# Mutating a minibinder against an N-terminal domain-containing protein

The target is an N-terminal domain-containing protein.

Target sequence: MTNMEIVAHEAIVNNIYTKEQLENMIAAMQDLGLHTYGEWRKMGYQVRKGEKAKISTHLWKKSKKPEYEETENGKTKKNQRFYLCKAYLFTRDQVEKIEEKEKK

Starting binder sequence: SSGKPIDEMTYDEQLAEAYRVTRRIHRATDRRILRRLFRRVRRLFEGMVANPNASDEDVGKARIWLRQLLEMAAATEREAQ

The predicted pose of the binder on its target:
Amino acid sequence: MTNMEIVAHEAIVNNIYTKEQLENMIAAMQDLGLHTYGEWRKMGYQVRKGEKAKISTHLWKKSKKPEYEETENGKTKKNQRFYLCKAYLFTRDQVEKIEEKEKK
Amino acid sequence: SSGKPIDEMTYDEQLAEAYRVTRRIHRATDRRILRRLFRRVRRLFEGMVANPNASDEDVGKARIWLRQLLEMAAATEREAQ
């Protein structure tokens, strides 16, 4: 199960999309255009100065350091854990493309 | 952490507690503690779903989080076997 379901619910609650718009976007497998600051940056966009998140919610995040446990049979099992994190989501209208000339 | 019964908490109090408990689950190493914390998060989401003062929209979110919690627990159990 992905975070998509919570993001879709929040988009309706926060009047970002109508239910019809959202259903059409999901059927077309379109990106909803709702991402954290860090996610936008990974896509080559930055949130414009002064913008405030359109959605404040909680989303599941995977642990970056999975644990490996030795079982009673001596076998090793991978433990992947998840936890809720506060998430602040910005729309495409709030972001701008990062310029190539600035070299990062 | 609150000693208040879950059914005496507001929806927002239940969510804040659930948020804190999931972060403790992330760091816990003892299996008995993990089971207790998991049950508490489950009960908090169940309380949120049943909260008579919560809006339909808030209840909808709680139902989604509860289902996702249970699906993650089931997936972890399958991988452990």

All structures and outcomes described here are computed predictions, and none has been measured in an experiment.

1. Q: What does His26Tyr, in the binder's first helix, do? A: Predicted affinity is about the same. Histidine and tyrosine both rest against the target's Ser63 and Tyr83, so either ring seems to serve. The starting design remains the parent sequence, the one on which the next round is built.

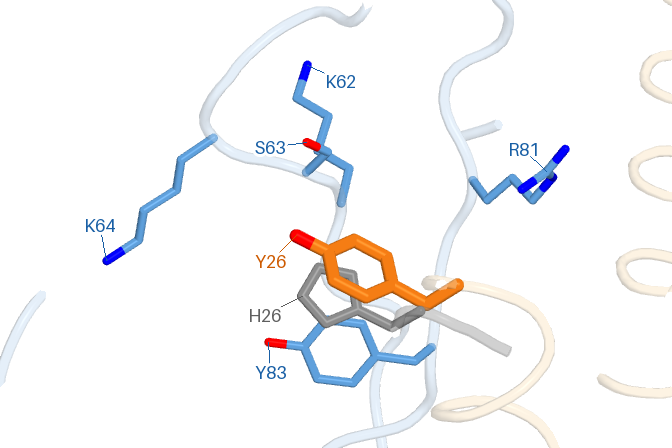
His26Tyr is shown with the old side chain in gray, the new one in orange, and target residues including Ser63 and Tyr83 in blue. These views use one predicted model apiece and draw its polar contacts as dashes; the text follows the consensus of the predictions, so the two can differ.

2. Q: How does Thr22Leu, a turn earlier in that helix, fare? A: It is computed to be unfavorable and is dropped. Threonine fits against the target's Trp60 and Tyr83 and hydrogen-bonds to the backbone of its Leu84. Leucine is larger and has no hydroxyl, either of which could matter, but the mutant has no reliable bound structure to inspect.

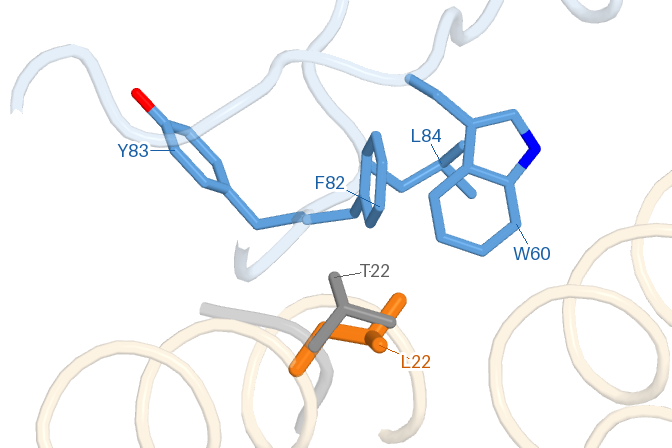
Thr22Leu is shown beside target residues Trp60, Phe82, Tyr83 and Leu84.

3. Q: What about Thr22Leu+Glu79Ala, which adds a mutation near the end of the third helix? A: This variant is expected to be a weaker binder than the parent sequence, which stays. The binder's Glu79 only grazes target Lys78, and the double mutant cannot be placed with confidence. Leucine is the likely cause, since it is unfavorable alone.

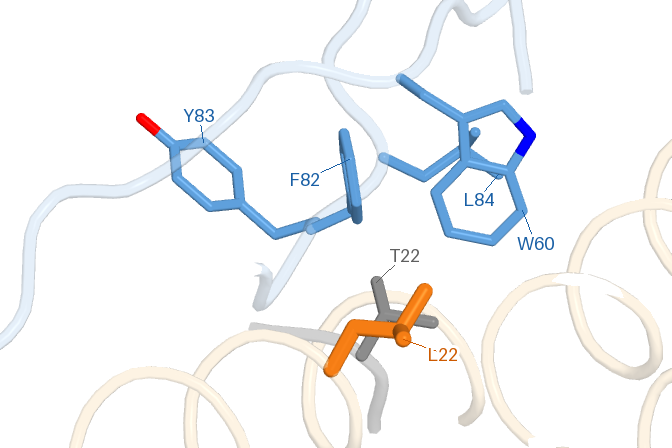
The Thr22Leu mutation of this pair appears with target residues Trp60, Phe82, Tyr83 and Leu84.

4. Q: What follows from Ile64Asn+Leu69Tyr, both in the third helix? A: Predicted affinity is lower, and neither is kept. The binder's Ile64 lies against target Glu5, Ile6 and His9, while its Leu69 meets target Trp60. A polar amide may spoil the first patch, or a bulky ring may crowd the second. The mutant's placement is uncertain, and this round cannot separate the two effects.

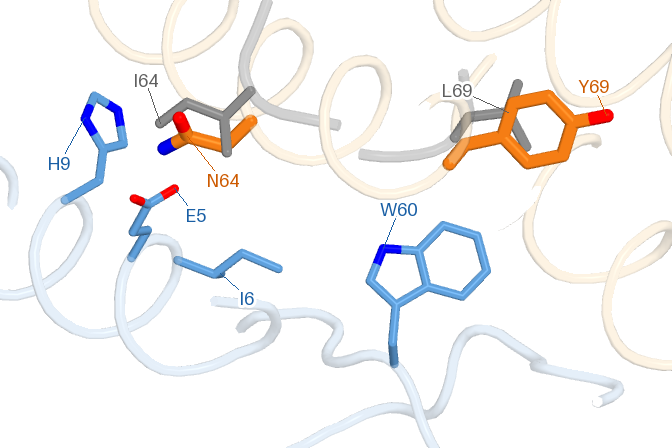
Ile64Asn+Leu69Tyr is drawn with target residues Glu5, Ile6, His9 and Trp60.

5. Q: How does Ile64Val compare with the parent sequence? A: It is computed to be neutral, so isoleucine stays. Valine keeps target Glu5 and Ile6 but no longer reaches His9. Other contacts shift too: for example, binder Lys61 gains target Ile6, while binder Phe45 loses target Leu84. A smaller branched hydrophobic side chain appears sufficient here.

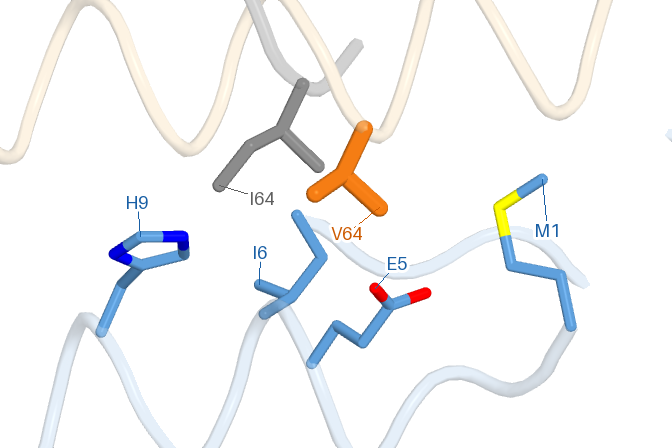
Ile64Val is shown among target residues Met1, Glu5, Ile6 and His9.

6. Q: What is the effect of Glu57Gln, early in the third helix? A: Predicted affinity hardly moves, and the parent sequence stands. Both residues touch target Val13 and hydrogen-bond to target His9 through their own backbone, which suggests that the negative charge contributes little.

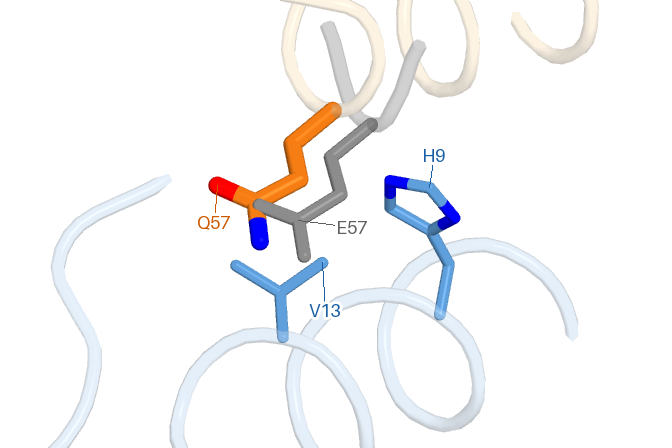
Glu57Gln appears next to target residues His9 and Val13.

7. Q: What happens with Thr22Trp in the first helix? A: The mutation is computed to be unfavorable and is discarded. No dependable complex emerges. The large indole probably cannot fit where threonine meets target Trp60 and Tyr83, nor reproduce its hydrogen bond to the backbone of target Leu84.

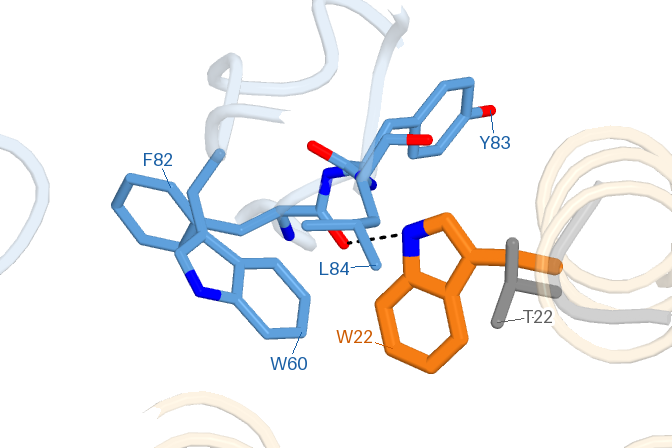
Thr22Trp is drawn with target residues Trp60, Phe82, Tyr83 and Leu84.

8. Q: Does Arg31Ser, in the second helix, change the prediction? A: The variant is expected to bind about as well, and it is not adopted. Arginine forms a salt bridge with target Glu69, which serine only brushes. That pairing seems dispensable, as salt bridges exposed to water often are.

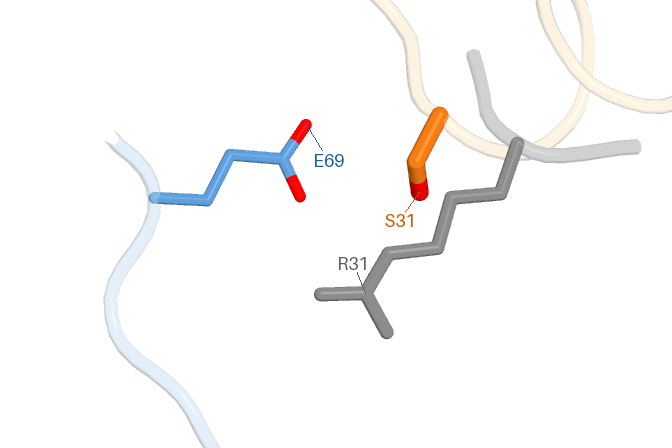
Arg31Ser is shown with target residue Glu69.

9. Q: Where does Ile64Lys leave the design? A: Predicted affinity is lower, so the parent sequence holds. Isoleucine's contacts with target Glu5, Ile6 and His9 give way to an uncertain binding arrangement. Although lysine could in principle pair with that glutamate, this result and the tolerance of valine suggest a preference for compact nonpolar side chains.

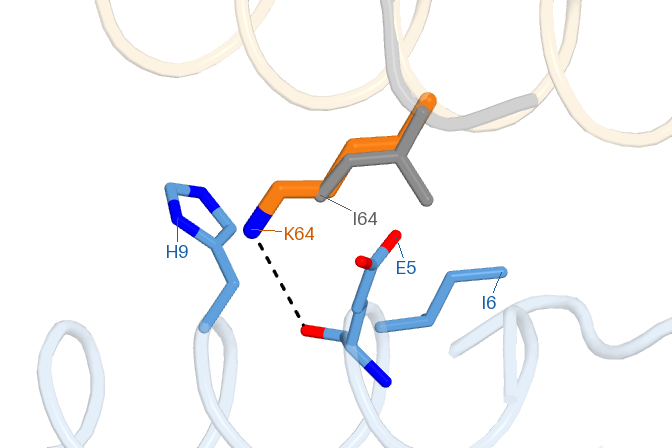
Ile64Lys appears beside target residues Glu5, Ile6 and His9.

10. Q: How does Glu79Tyr, near the binder's C-terminus, fare? A: It is computed to be favorable and enters the parent sequence. Glutamate only skims target Lys78, and tyrosine makes no consistent contact with the target, so the contacts do not explain the gain.

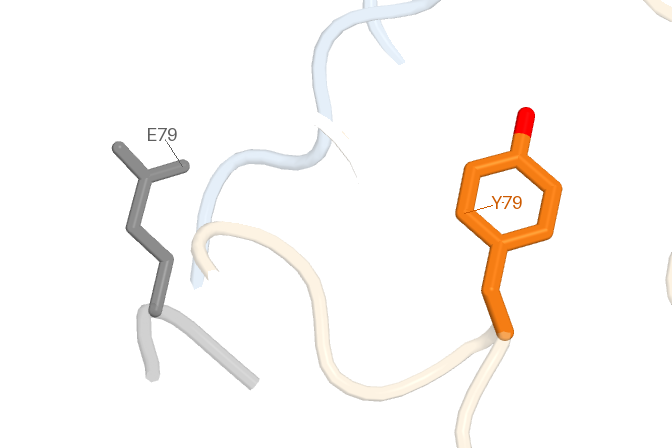
Glu79Tyr is shown with the old binder laid onto the new pose and no target residue near enough to draw.

11. Q: What does Tyr19Val do in the first helix? A: Predicted affinity is much higher, and valine is carried forward. Tyrosine spreads across target His58, Leu84, Cys85 and Lys86, whereas valine touches only Leu84. The binder's Trp65 also picks up a contact with that leucine. The smaller side chain may let the binder settle better against the target's strands, even though it touches less itself.

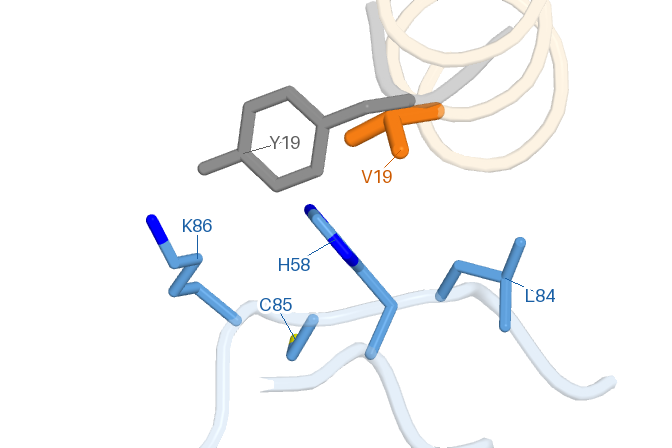
Tyr19Val is drawn with target residues His58, Leu84, Cys85 and Lys86.

12. Q: And His26Gly, further along the same helix? A: This variant is expected to be a stronger binder and becomes the parent sequence. Histidine at this stage leans on target Ser63 and Tyr83 and hydrogen-bonds to the serine. Glycine instead bonds to that serine through its backbone. Since tyrosine makes no difference in round 1, removing the ring altogether may allow a closer approach.

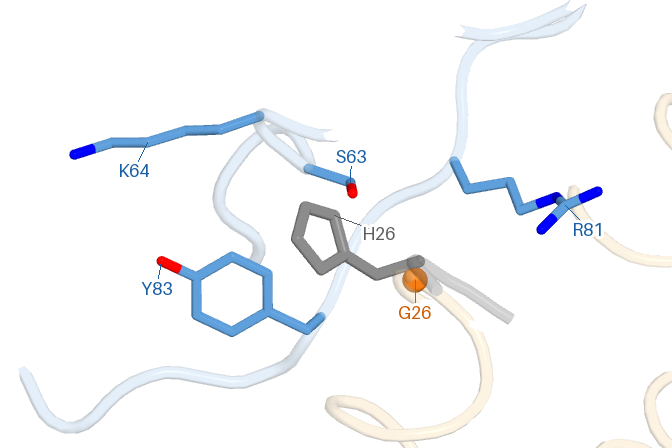
His26Gly is shown near target residues Ser63, Lys64, Arg81 and Tyr83.

13. Q: What comes of Phe45Trp in the second helix? A: It is computed to be strongly unfavorable, and phenylalanine stays. The phenyl ring sits against target Trp60 and Leu84, while the mutant yields no trustworthy bound structure. This hydrophobic site may have no room for a larger ring system.

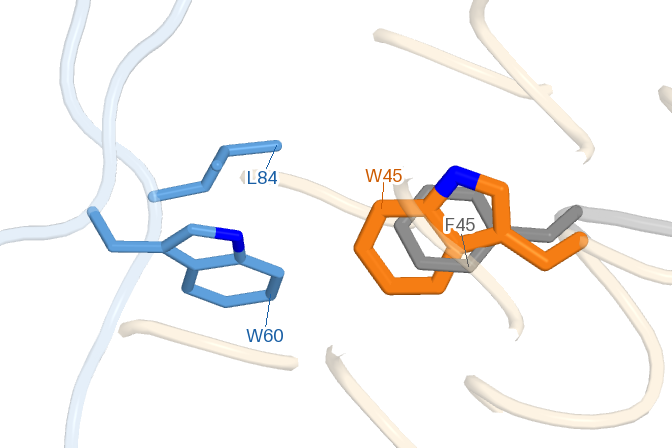
Phe45Trp appears with target residues Trp60 and Leu84.

14. Q: How does the design respond to Arg23Met in the first helix? A: Predicted affinity is essentially unchanged, and arginine is retained. Both side chains lie along target Tyr83, so the long aliphatic portion probably matters more than the charge. A new contact between binder Tyr79 and target Lys78 brings no evident benefit.

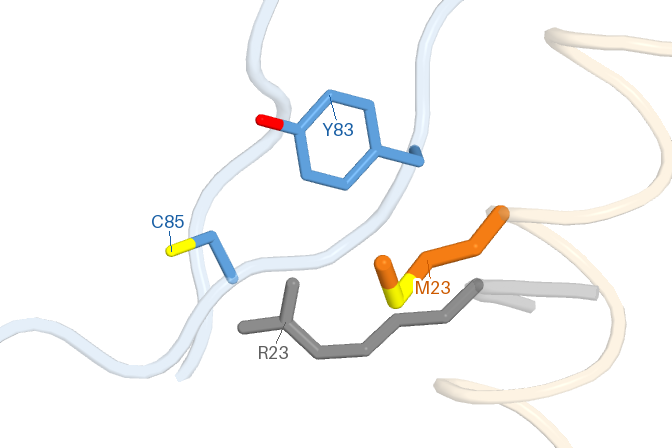
Arg23Met is shown beside target residues Tyr83 and Cys85.

15. Q: What does Thr22Tyr do to the current parent sequence? A: The variant is expected to be a much weaker binder and is set aside. It cannot be reliably positioned on the target. Tyrosine has a hydroxyl, but presumably holds it too far out to bond to the backbone of target Leu84. Like leucine and tryptophan, it may also crowd target Trp60 and Tyr83.

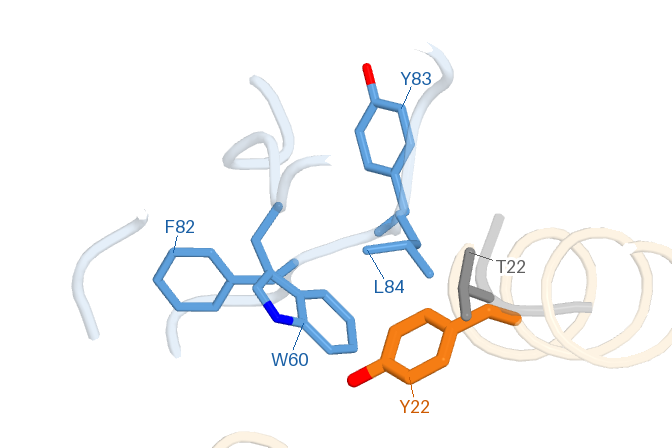
Thr22Tyr is drawn among target residues Trp60, Phe82, Tyr83 and Leu84.

16. Q: What results from Glu57Gly+Tyr79Ala, at opposite ends of the third helix? A: Predicted affinity is higher, and both join the parent sequence. Glycine keeps the backbone hydrogen bond to target His9 but gives up target Val13. Alanine touches target Asn79, as tyrosine does by this stage, and binder Trp65 loses its hydrogen bond to the backbone of target His58. These changes do not account for the gain, and neither mutation can be credited alone.

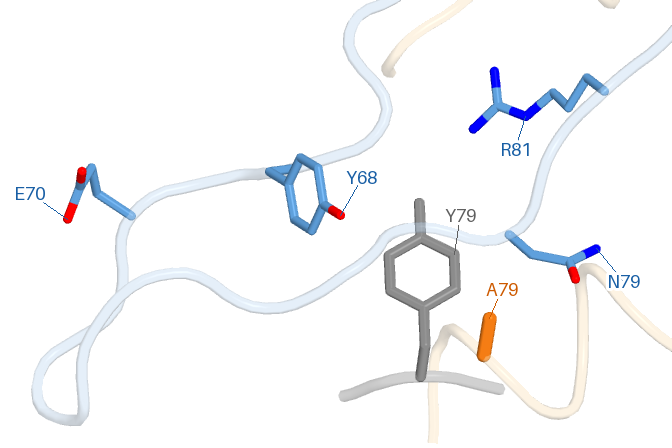
The Tyr79Ala mutation of this pair is shown with target residues Tyr68, Glu70, Asn79 and Arg81.

17. Q: What is the effect of Ala28Val, in the loop after the first helix? A: It is computed to be neutral and is not kept. Either residue hydrogen-bonds to target Arg81 through its backbone, which may be why the side chain matters little. Binder Trp65 regains its bond to the backbone of target His58 without a clear advantage.

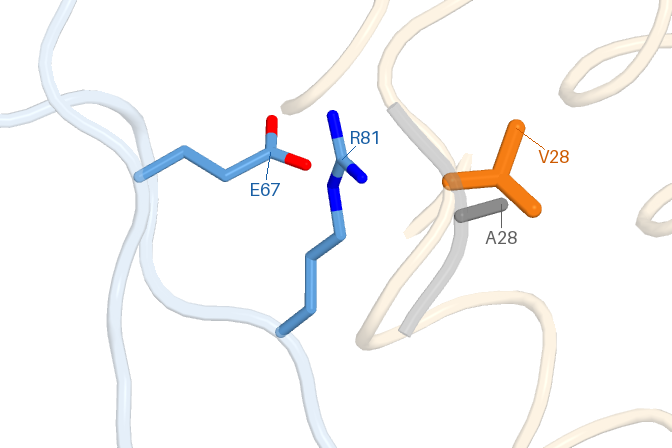
Ala28Val appears near target residues Glu67 and Arg81.

The best design overall comes from round 16 and differs from the start by Tyr19Val+His26Gly+Glu57Gly+Glu79Ala. Its predicted affinity is much higher than that of the starting binder, and its interface is modelled with confidence.

Final binder sequence: SSGKPIDEMTYDEQLAEAVRVTRRIGRATDRRILRRLFRRVRRLFEGMVANPNASDGDVGKARIWLRQLLEMAAATERAAQ

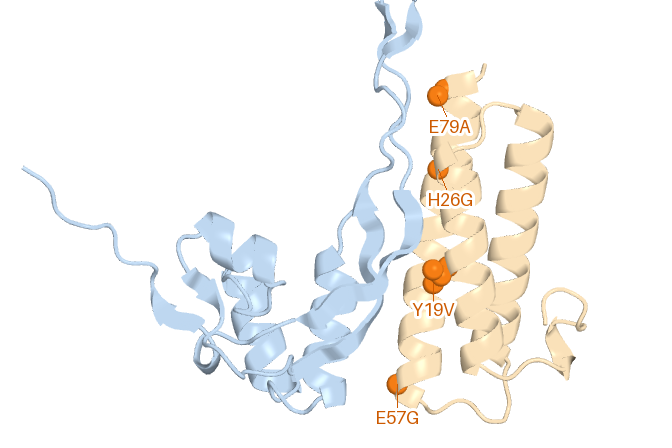
The whole final complex is shown with the target in pale blue, the binder in pale orange, and side chains that differ from the start as orange spheres.

The predictions favor a binder that fits closely over the target's Trp60, Tyr83 and Leu84. On the binder, this calls for the small, hydrogen-bonding Thr22, a phenylalanine at 45, and a compact valine rather than tyrosine at 19. The binder's Trp65, Gln68 and Met72 also surround target Trp60, though no round tests them. Against the target's N-terminal helix, binder position 64 suits isoleucine or valine, while binder Lys61 and Arg67, also untested, form salt bridges with target Glu10 and Glu5, respectively.

Toward the edges of the interface, the predictions favor glycine at binder position 26, and glycine at 57 together with alanine at 79. The charges at binder positions 23, 31 and 57 appear optional. The changes to avoid are larger side chains at 22, tryptophan at 45, lysine at 64, and asparagine at 64 combined with tyrosine at 69.